# Tuning a nanobody interface against tetratricopeptide repeat protein 19

Target, mitochondrial tetratricopeptide repeat protein 19 from Eupercaria, possibly a single domain: MSDLATVLDLRGLHAEALALVRRAVDLSRSAGHPDQHVLLGNMAGILLHTGRLEDSVRFYLEALGLARQAGDQEAVDQIHLGLQEVKKRDQERKEKEEAAQK

Starting nanobody: DVQLVESGGGLVQAGGSLRVSCAASGRTSSLYRMGWFRQAPGKEREFVAAIILSAGITYYADSVKGRFTISRDSAKNTVYLQMNSLKPEDTAVYYCAASRFLDLDGIPDPETYYYWGQGTQVTVSS

The site was largely helical. The binder's third complementarity-determining region (CDR3) ran from the target's acidic D72 and E74, across a mostly nonpolar patch around V38, G41 and A75, past N42 and on to H49 and R89.

The structures were computed, and the binding effects, however plausible, are predictions rather than measurements. Residues are numbered sequentially along each chain, not by an antibody scheme. All substitutions were in the binder, and each mutant was built from and compared with the baseline, the best design up to that point.

## CDR3 and the flanking loops

The first mutant combined R100A and L104F. R100 had formed salt bridges with target D72 and E74 and a backbone hydrogen bond to N42, while L104 had rested against target L13 and H49. Predicted binding was much weaker, and the starting design remained the baseline. The mutant could not be placed reliably on the target. Lost charge pairing or crowding by the phenyl ring could each have been responsible.

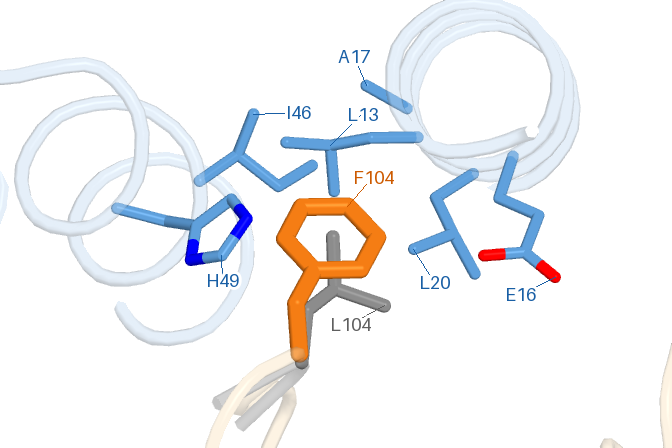
L104F overlaid on the baseline pose near target L13, I46 and H49, with the old side chain gray, the new one orange and target residues blue. The close-ups each come from a single predicted structure, whose polar contacts are dashed; the description keeps to bonds found in a majority of the models.

Y59K replaced a CDR2 tyrosine that lay against target D9. Predicted binding was essentially unchanged, and the substitution was not kept. The binder shifted, and the lysine found no lasting partner despite its charge, suggesting that the tyrosine contact had contributed little.

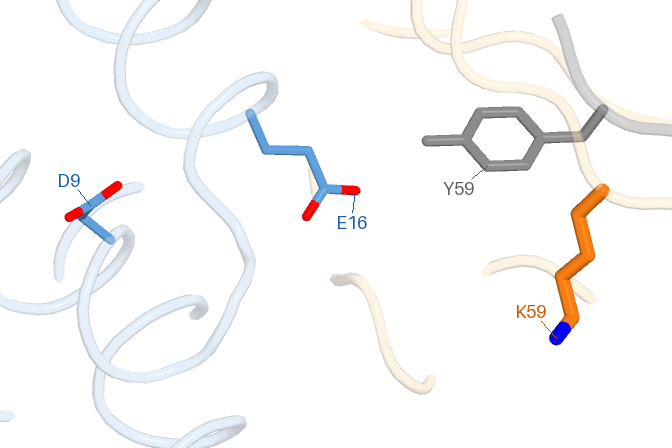
Y59K with target D9 and E16.

S30T, F101L, Y114W and Y115H came together. S30 had grazed target D35, and F101 had nestled among target V38, G41, A75, Q78 and I79. Both tyrosines had leaned on target E74, Y115 with a hydrogen bond. The result was a large predicted loss, and the baseline stood. No dependable pose emerged. Removing the well-packed phenyl ring was a plausible cause, though this mutant did not isolate it.

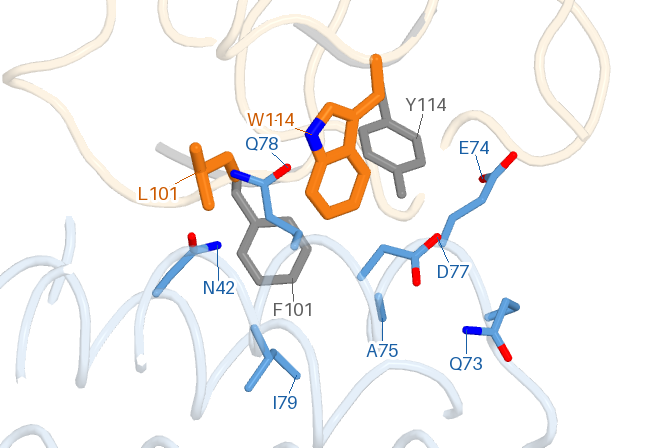
F101L and Y114W overlaid on the baseline pose near target E74, A75, Q78 and I79.

Another mutant carried S30N, S54G, D105N and Y115L. S30 had brushed target D35, S54 had no regular partner, D105 had bonded with target H49 and R89, and Y115 with target E74. Predicted affinity hardly moved, so nothing was retained. In a shifted pose, N105 hydrogen-bonded to H49 and R89, N30 to D35, and binder S29 to target R23 through a backbone bond. L115 lost contact. The new bonds may have offset the loss of the R89 salt bridge and the tyrosine's interactions.

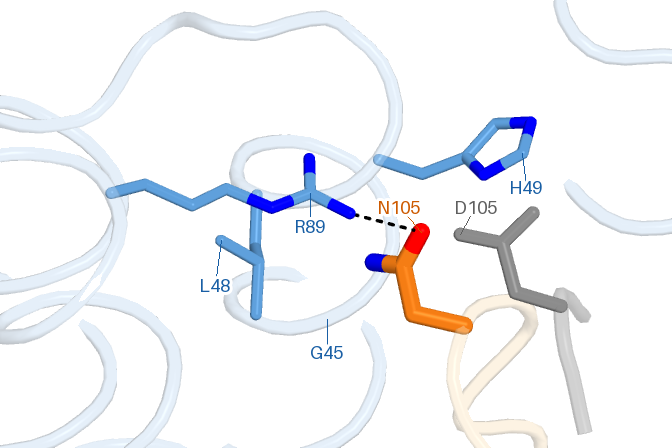
D105N with target G45, L48, H49 and R89.

E111R and Y114G altered the far end of CDR3, where E111 had made no lasting contact and Y114 had lain against target E74. Predicted binding was stronger, and this mutant became the baseline. The binder shifted, with R111 lying against target L81 and making a backbone hydrogen bond to Q78, while G114 only skimmed E74. Arginine's long, positive side chain may have suited this acid-flanked surface, or removing the ring may have let the loop settle.

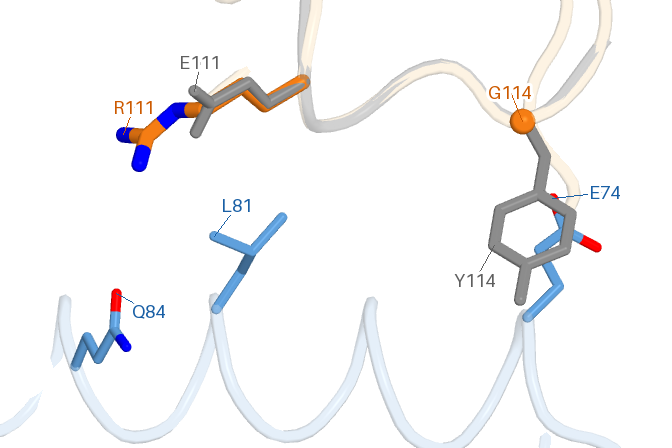
E111R and Y114G near target E74, L81 and Q84, with the earlier binder overlaid on the mutant's pose.

## CDR3 between target E74 and R89

S30K, R100Y, F101L and D105Q were applied together. S30 had lightly touched target D35, and R100 had engaged target V38, N42, D72 and E74. F101 had covered the nonpolar patch, and D105 had held target H49 and R89. The set was predicted to destabilize the complex severely and was dropped. Without a reliable pose the cause stayed uncertain, although losing a charge and the neighbouring ring together seemed a likely explanation.

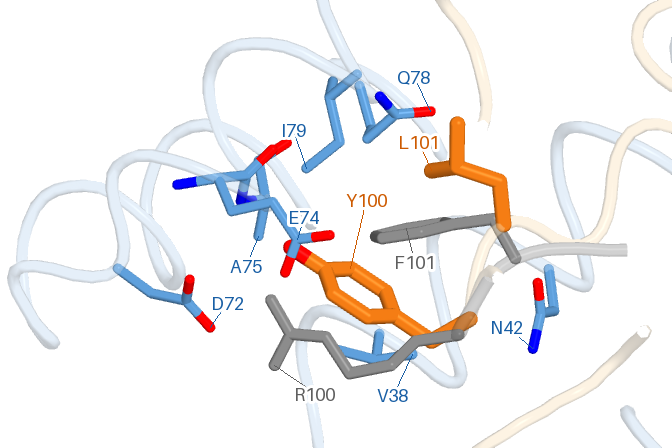
R100Y and F101L overlaid on the baseline pose near target V38, D72, E74 and Q78.

G114K put a lysine where glycine had only skimmed target E74. The predicted effect was neutral, and glycine stayed. K114 packed against E74 and formed a salt bridge with it, but the binder adopted a different pose. That rearrangement, or the cost of stripping water from the charges, may have cancelled any benefit.

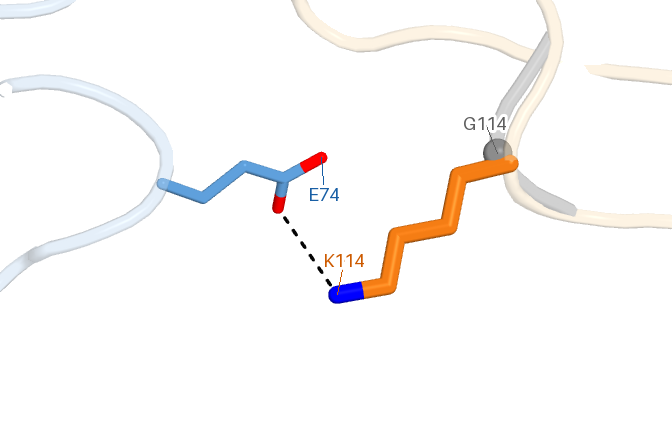
G114K beside target E74, with the earlier binder overlaid on the mutant's pose.

L102I was paired with D105E. L102 had touched target N42 and I46, with a backbone hydrogen bond to N42, and D105 had bonded with target H49 and R89. Predicted binding stayed level, and neither substitution was kept. Isoleucine preserved the leucine's contacts, as might be expected of a similar side chain on the same backbone. E105 retained the R89 salt bridge but lost H49 and approached the like charge of target E85, apparently at little net cost.

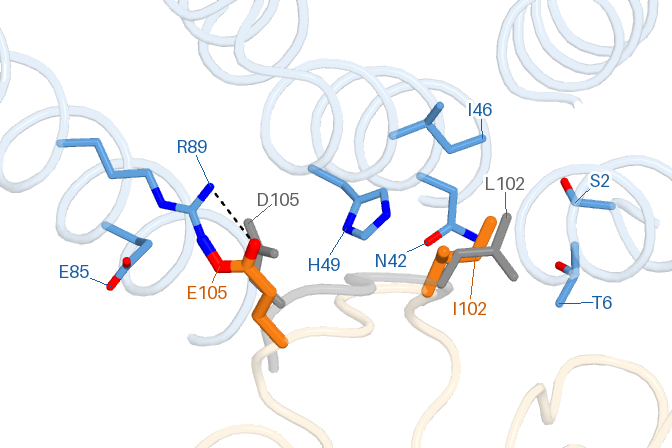
L102I and D105E with target N42, I46, H49, E85 and R89.

The next mutant contained Y59R, R100N, F101M and L104M. Y59 had grazed target L10, R100 had paired with target D72 and E74, F101 had occupied the nonpolar patch, and L104 had met target H49. These substitutions were expected to reduce affinity sharply and were discarded. No trustworthy pose was found. Asparagine lacks arginine's charge and reach, and methionine lacks a flat ring, but their separate effects could not be judged.

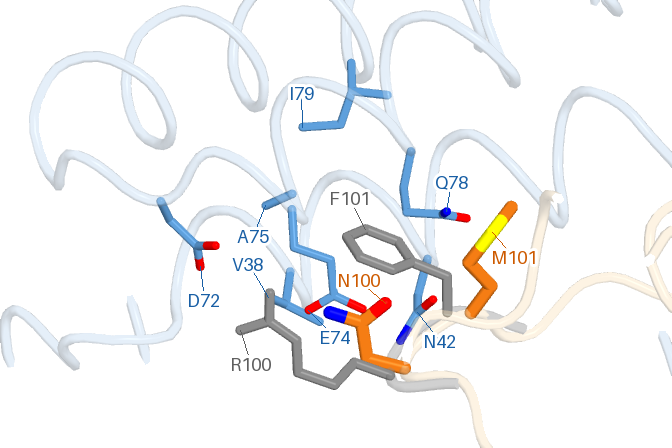
R100N and F101M overlaid on the baseline pose near target V38, N42, D72 and E74.

## Around target V38 and N42

Y32K and F101L replaced two aromatic residues, the CDR1 tyrosine against target N42 and the phenylalanine against target V38, G41, A75 and Q78. A large predicted loss followed, leaving the baseline in place. The binder could not be positioned with confidence. Either ring might have supplied packing that its replacement could not match.

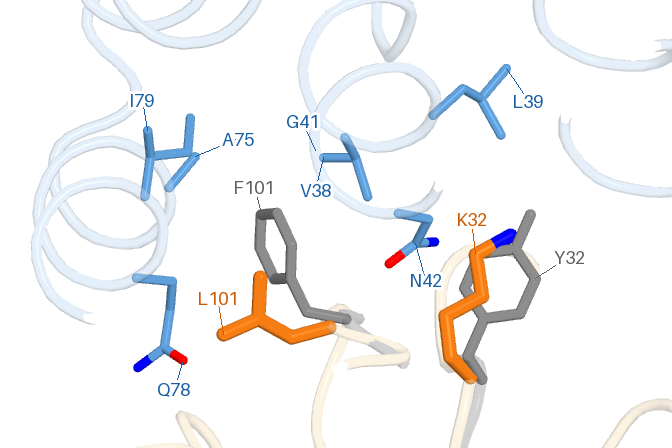
F101L and Y32K overlaid on the baseline pose near target V38, G41, N42 and A75.

I57Y, R100K, D105Q and R111K formed the following set. I57 had lacked a steady partner, while R100 had engaged target V38, N42, D72 and E74. D105 had held target H49 and R89, and R111 target Q78 and L81. Predicted binding was weaker, so none was adopted. Y57 reached target V7 and L10, and Q105 hydrogen-bonded to H49 and R89. However, K100 lost E74 and N42, K111 lost L81, and binder L102 left target I46. Lysine may have been an incomplete substitute for arginine, whose broad guanidinium group can serve several partners.

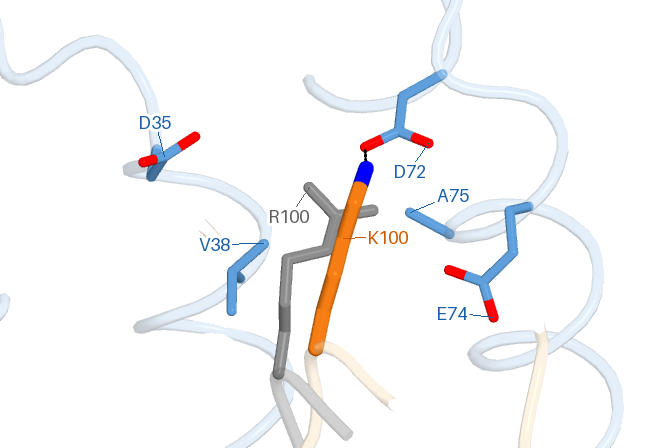
R100K with target V38, D72 and E74.

Y32K was then made alone, again replacing the ring beside target N42. It gave a predicted gain and entered the baseline. K32 still touched N42 and added a salt bridge to target D3, which probably outweighed the packing that binder L102 lost against target N42 and I46. The earlier double mutant differed from this one only by F101L, which pointed to the missing phenylalanine as the cause of its large predicted loss.

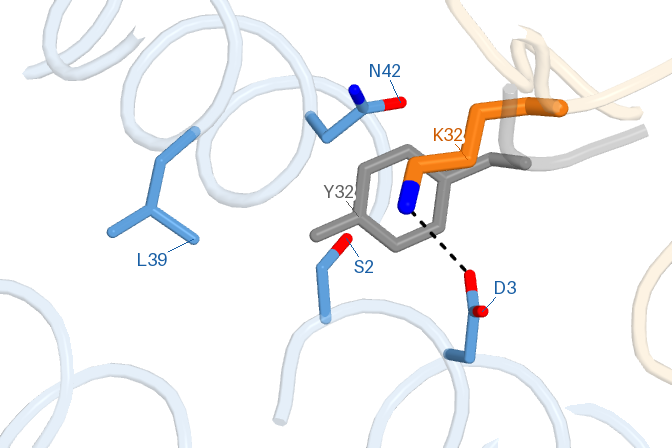
Y32K with target S2, D3, L39 and N42.

R100L replaced an arginine that, in this baseline, touched target V38, made a backbone hydrogen bond to N42 and paired with D72. The substitution was predicted to destabilize the complex, and arginine stayed. Leucine preserved the V38 and N42 contacts but not the salt bridge. Binder R27 took over D72, while binder S30 and K32 hydrogen-bonded to target D35 and S2, respectively. These additions apparently could not replace charge pairing from position 100.

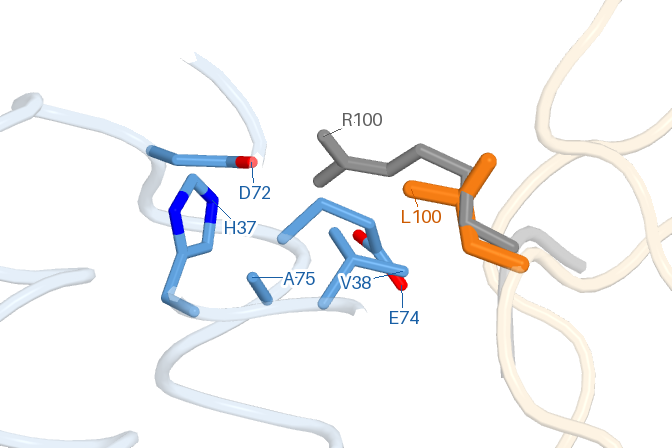
R100L with target V38, D72 and E74.

## CDR2 and the surface around target H49 and E85

K32Q, S54I, D105A and G114S were combined. K32 had contacted target D3 and N42, S54 had lain against D3, D105 had paired with target R89, and G114 had brushed target E74 and Q78. Predicted binding was far weaker, and the baseline held. Q32 and A105 made only glancing contacts, I54 had no lasting partner, and S114 behaved much like glycine. Losing the salt bridges to D3 and R89 probably mattered, and a hydrogen bond from binder Y115 to E74 did not compensate.

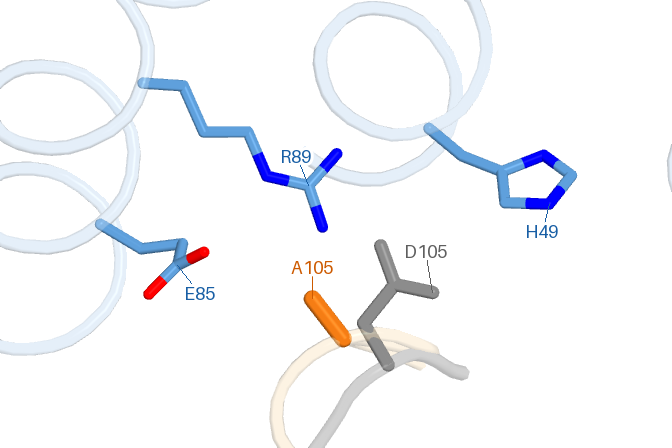
D105A with target H49, E85 and R89.

I52V shortened a CDR2 residue that had no persistent contact with the target. No clear change in affinity was predicted, so isoleucine remained. The valine settled against target L10, but this small peripheral contact seemed to add little.

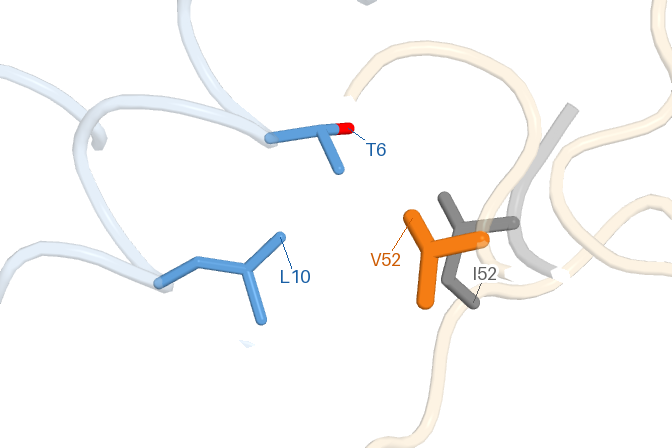
I52V with target T6 and L10.

S54I, Y59H, L104T and R111P spanned CDR2 and CDR3. S54 had touched target D3, Y59 had grazed target L10, L104 had packed against L10 and H49, and R111 had engaged target Q78 and L81. The combination was expected to reduce affinity greatly and was set aside. I54 touched target D3 and V7, H59 had no steady partner, and T104 only skimmed the H49 region. P111 kept the backbone bond to Q78 but lost L81, and binder D105 drew near the like charge of target E85. Poorer nonpolar packing and charge repulsion may both have contributed.

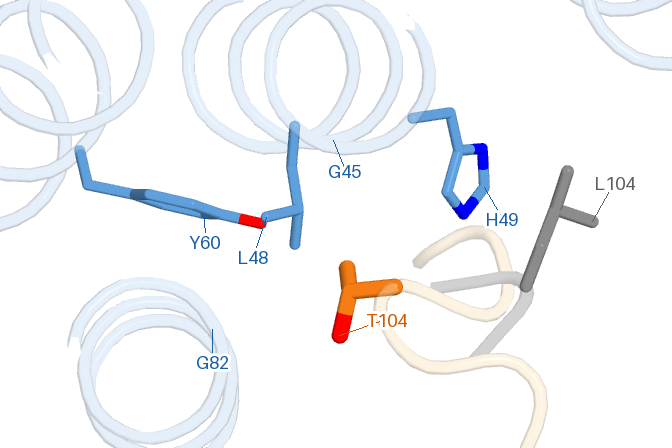
L104T near target G45, L48 and H49, with the earlier binder overlaid on the mutant's pose.

I52V, I57T, D103L and G106A involved the same two loops. I57 had brushed target L10, and the other positions had no lasting contacts. This mutant was predicted to stabilize the complex and became the baseline. L103 packed against target G82 and E85, while V52, T57 and A106 lightly touched target E16, G12 and E85, respectively. D103L offered the most plausible explanation, since it removed a negative charge near E85 and covered the helix surface left open by a glycine. It was not tested alone, however, so the credit belonged to the set.

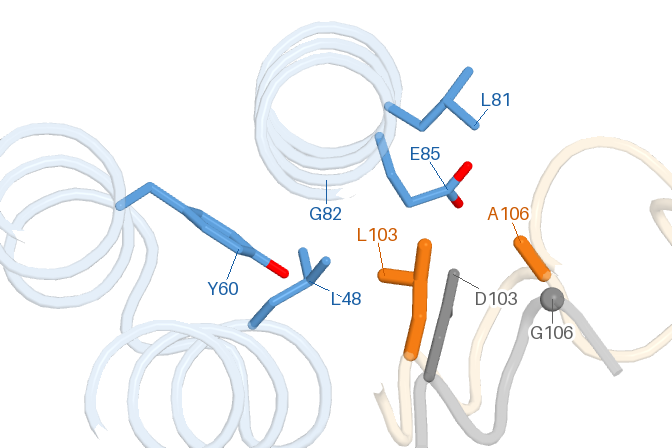
D103L and G106A with target L48, L81, G82 and E85.

## The interface as a whole

The best design carried Y32K, I52V, I57T, D103L, G106A, E111R and Y114G. Its predicted binding was much stronger than that of the starting nanobody, and its interface was modelled with confidence.

Final nanobody: DVQLVESGGGLVQAGGSLRVSCAASGRTSSLKRMGWFRQAPGKEREFVAAIVLSAGTTYYADSVKGRFTISRDSAKNTVYLQMNSLKPEDTAVYYCAASRFLLLDAIPDPRTYGYWGQGTQVTVSS

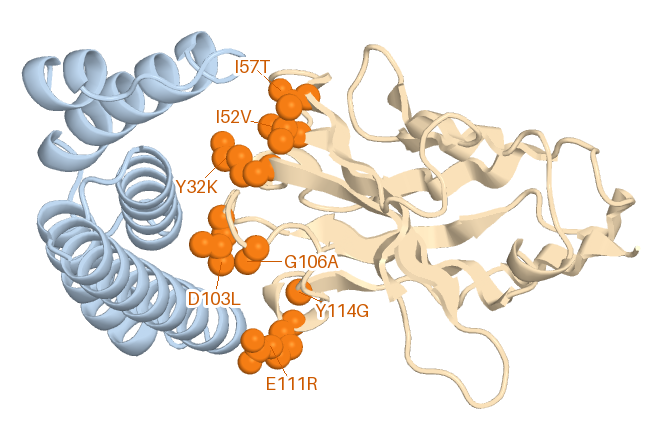
The final complex, with the target pale blue, the binder pale orange and side chains that differ from the start shown as orange spheres.

The predictions favored an interface carried by CDR3. Binder position 100 was best served by arginine facing target D72 and E74, and position 101 by phenylalanine on the patch formed by target V38, G41, A75 and Q78. Leucine or isoleucine at 102 preserved the backbone bond to target N42. Position 105 appeared to need a polar group able to reach target R89, with aspartate retained and asparagine or glutamate tolerated alongside other substitutions.

Around this core, the favored design placed L103 against target G82 and E85, L104 against target L13 and H49, and R111 against target Q78 and L81, although the evidence for each came from combined substitutions. Lysine at binder position 32 gave a predicted gain by itself. It still touched target N42 in the final model, but its salt bridge to D3 did not persist.

The predictions argued most directly against replacing binder R100, or exchanging F101 for leucine. More tentatively, they disfavored a small polar residue at 104, alanine at 105 and isoleucine at 54. Lysine at 59 or 114 brought no predicted benefit, so the preference was for a well-packed core with precisely placed charges, rather than for positive charge in general.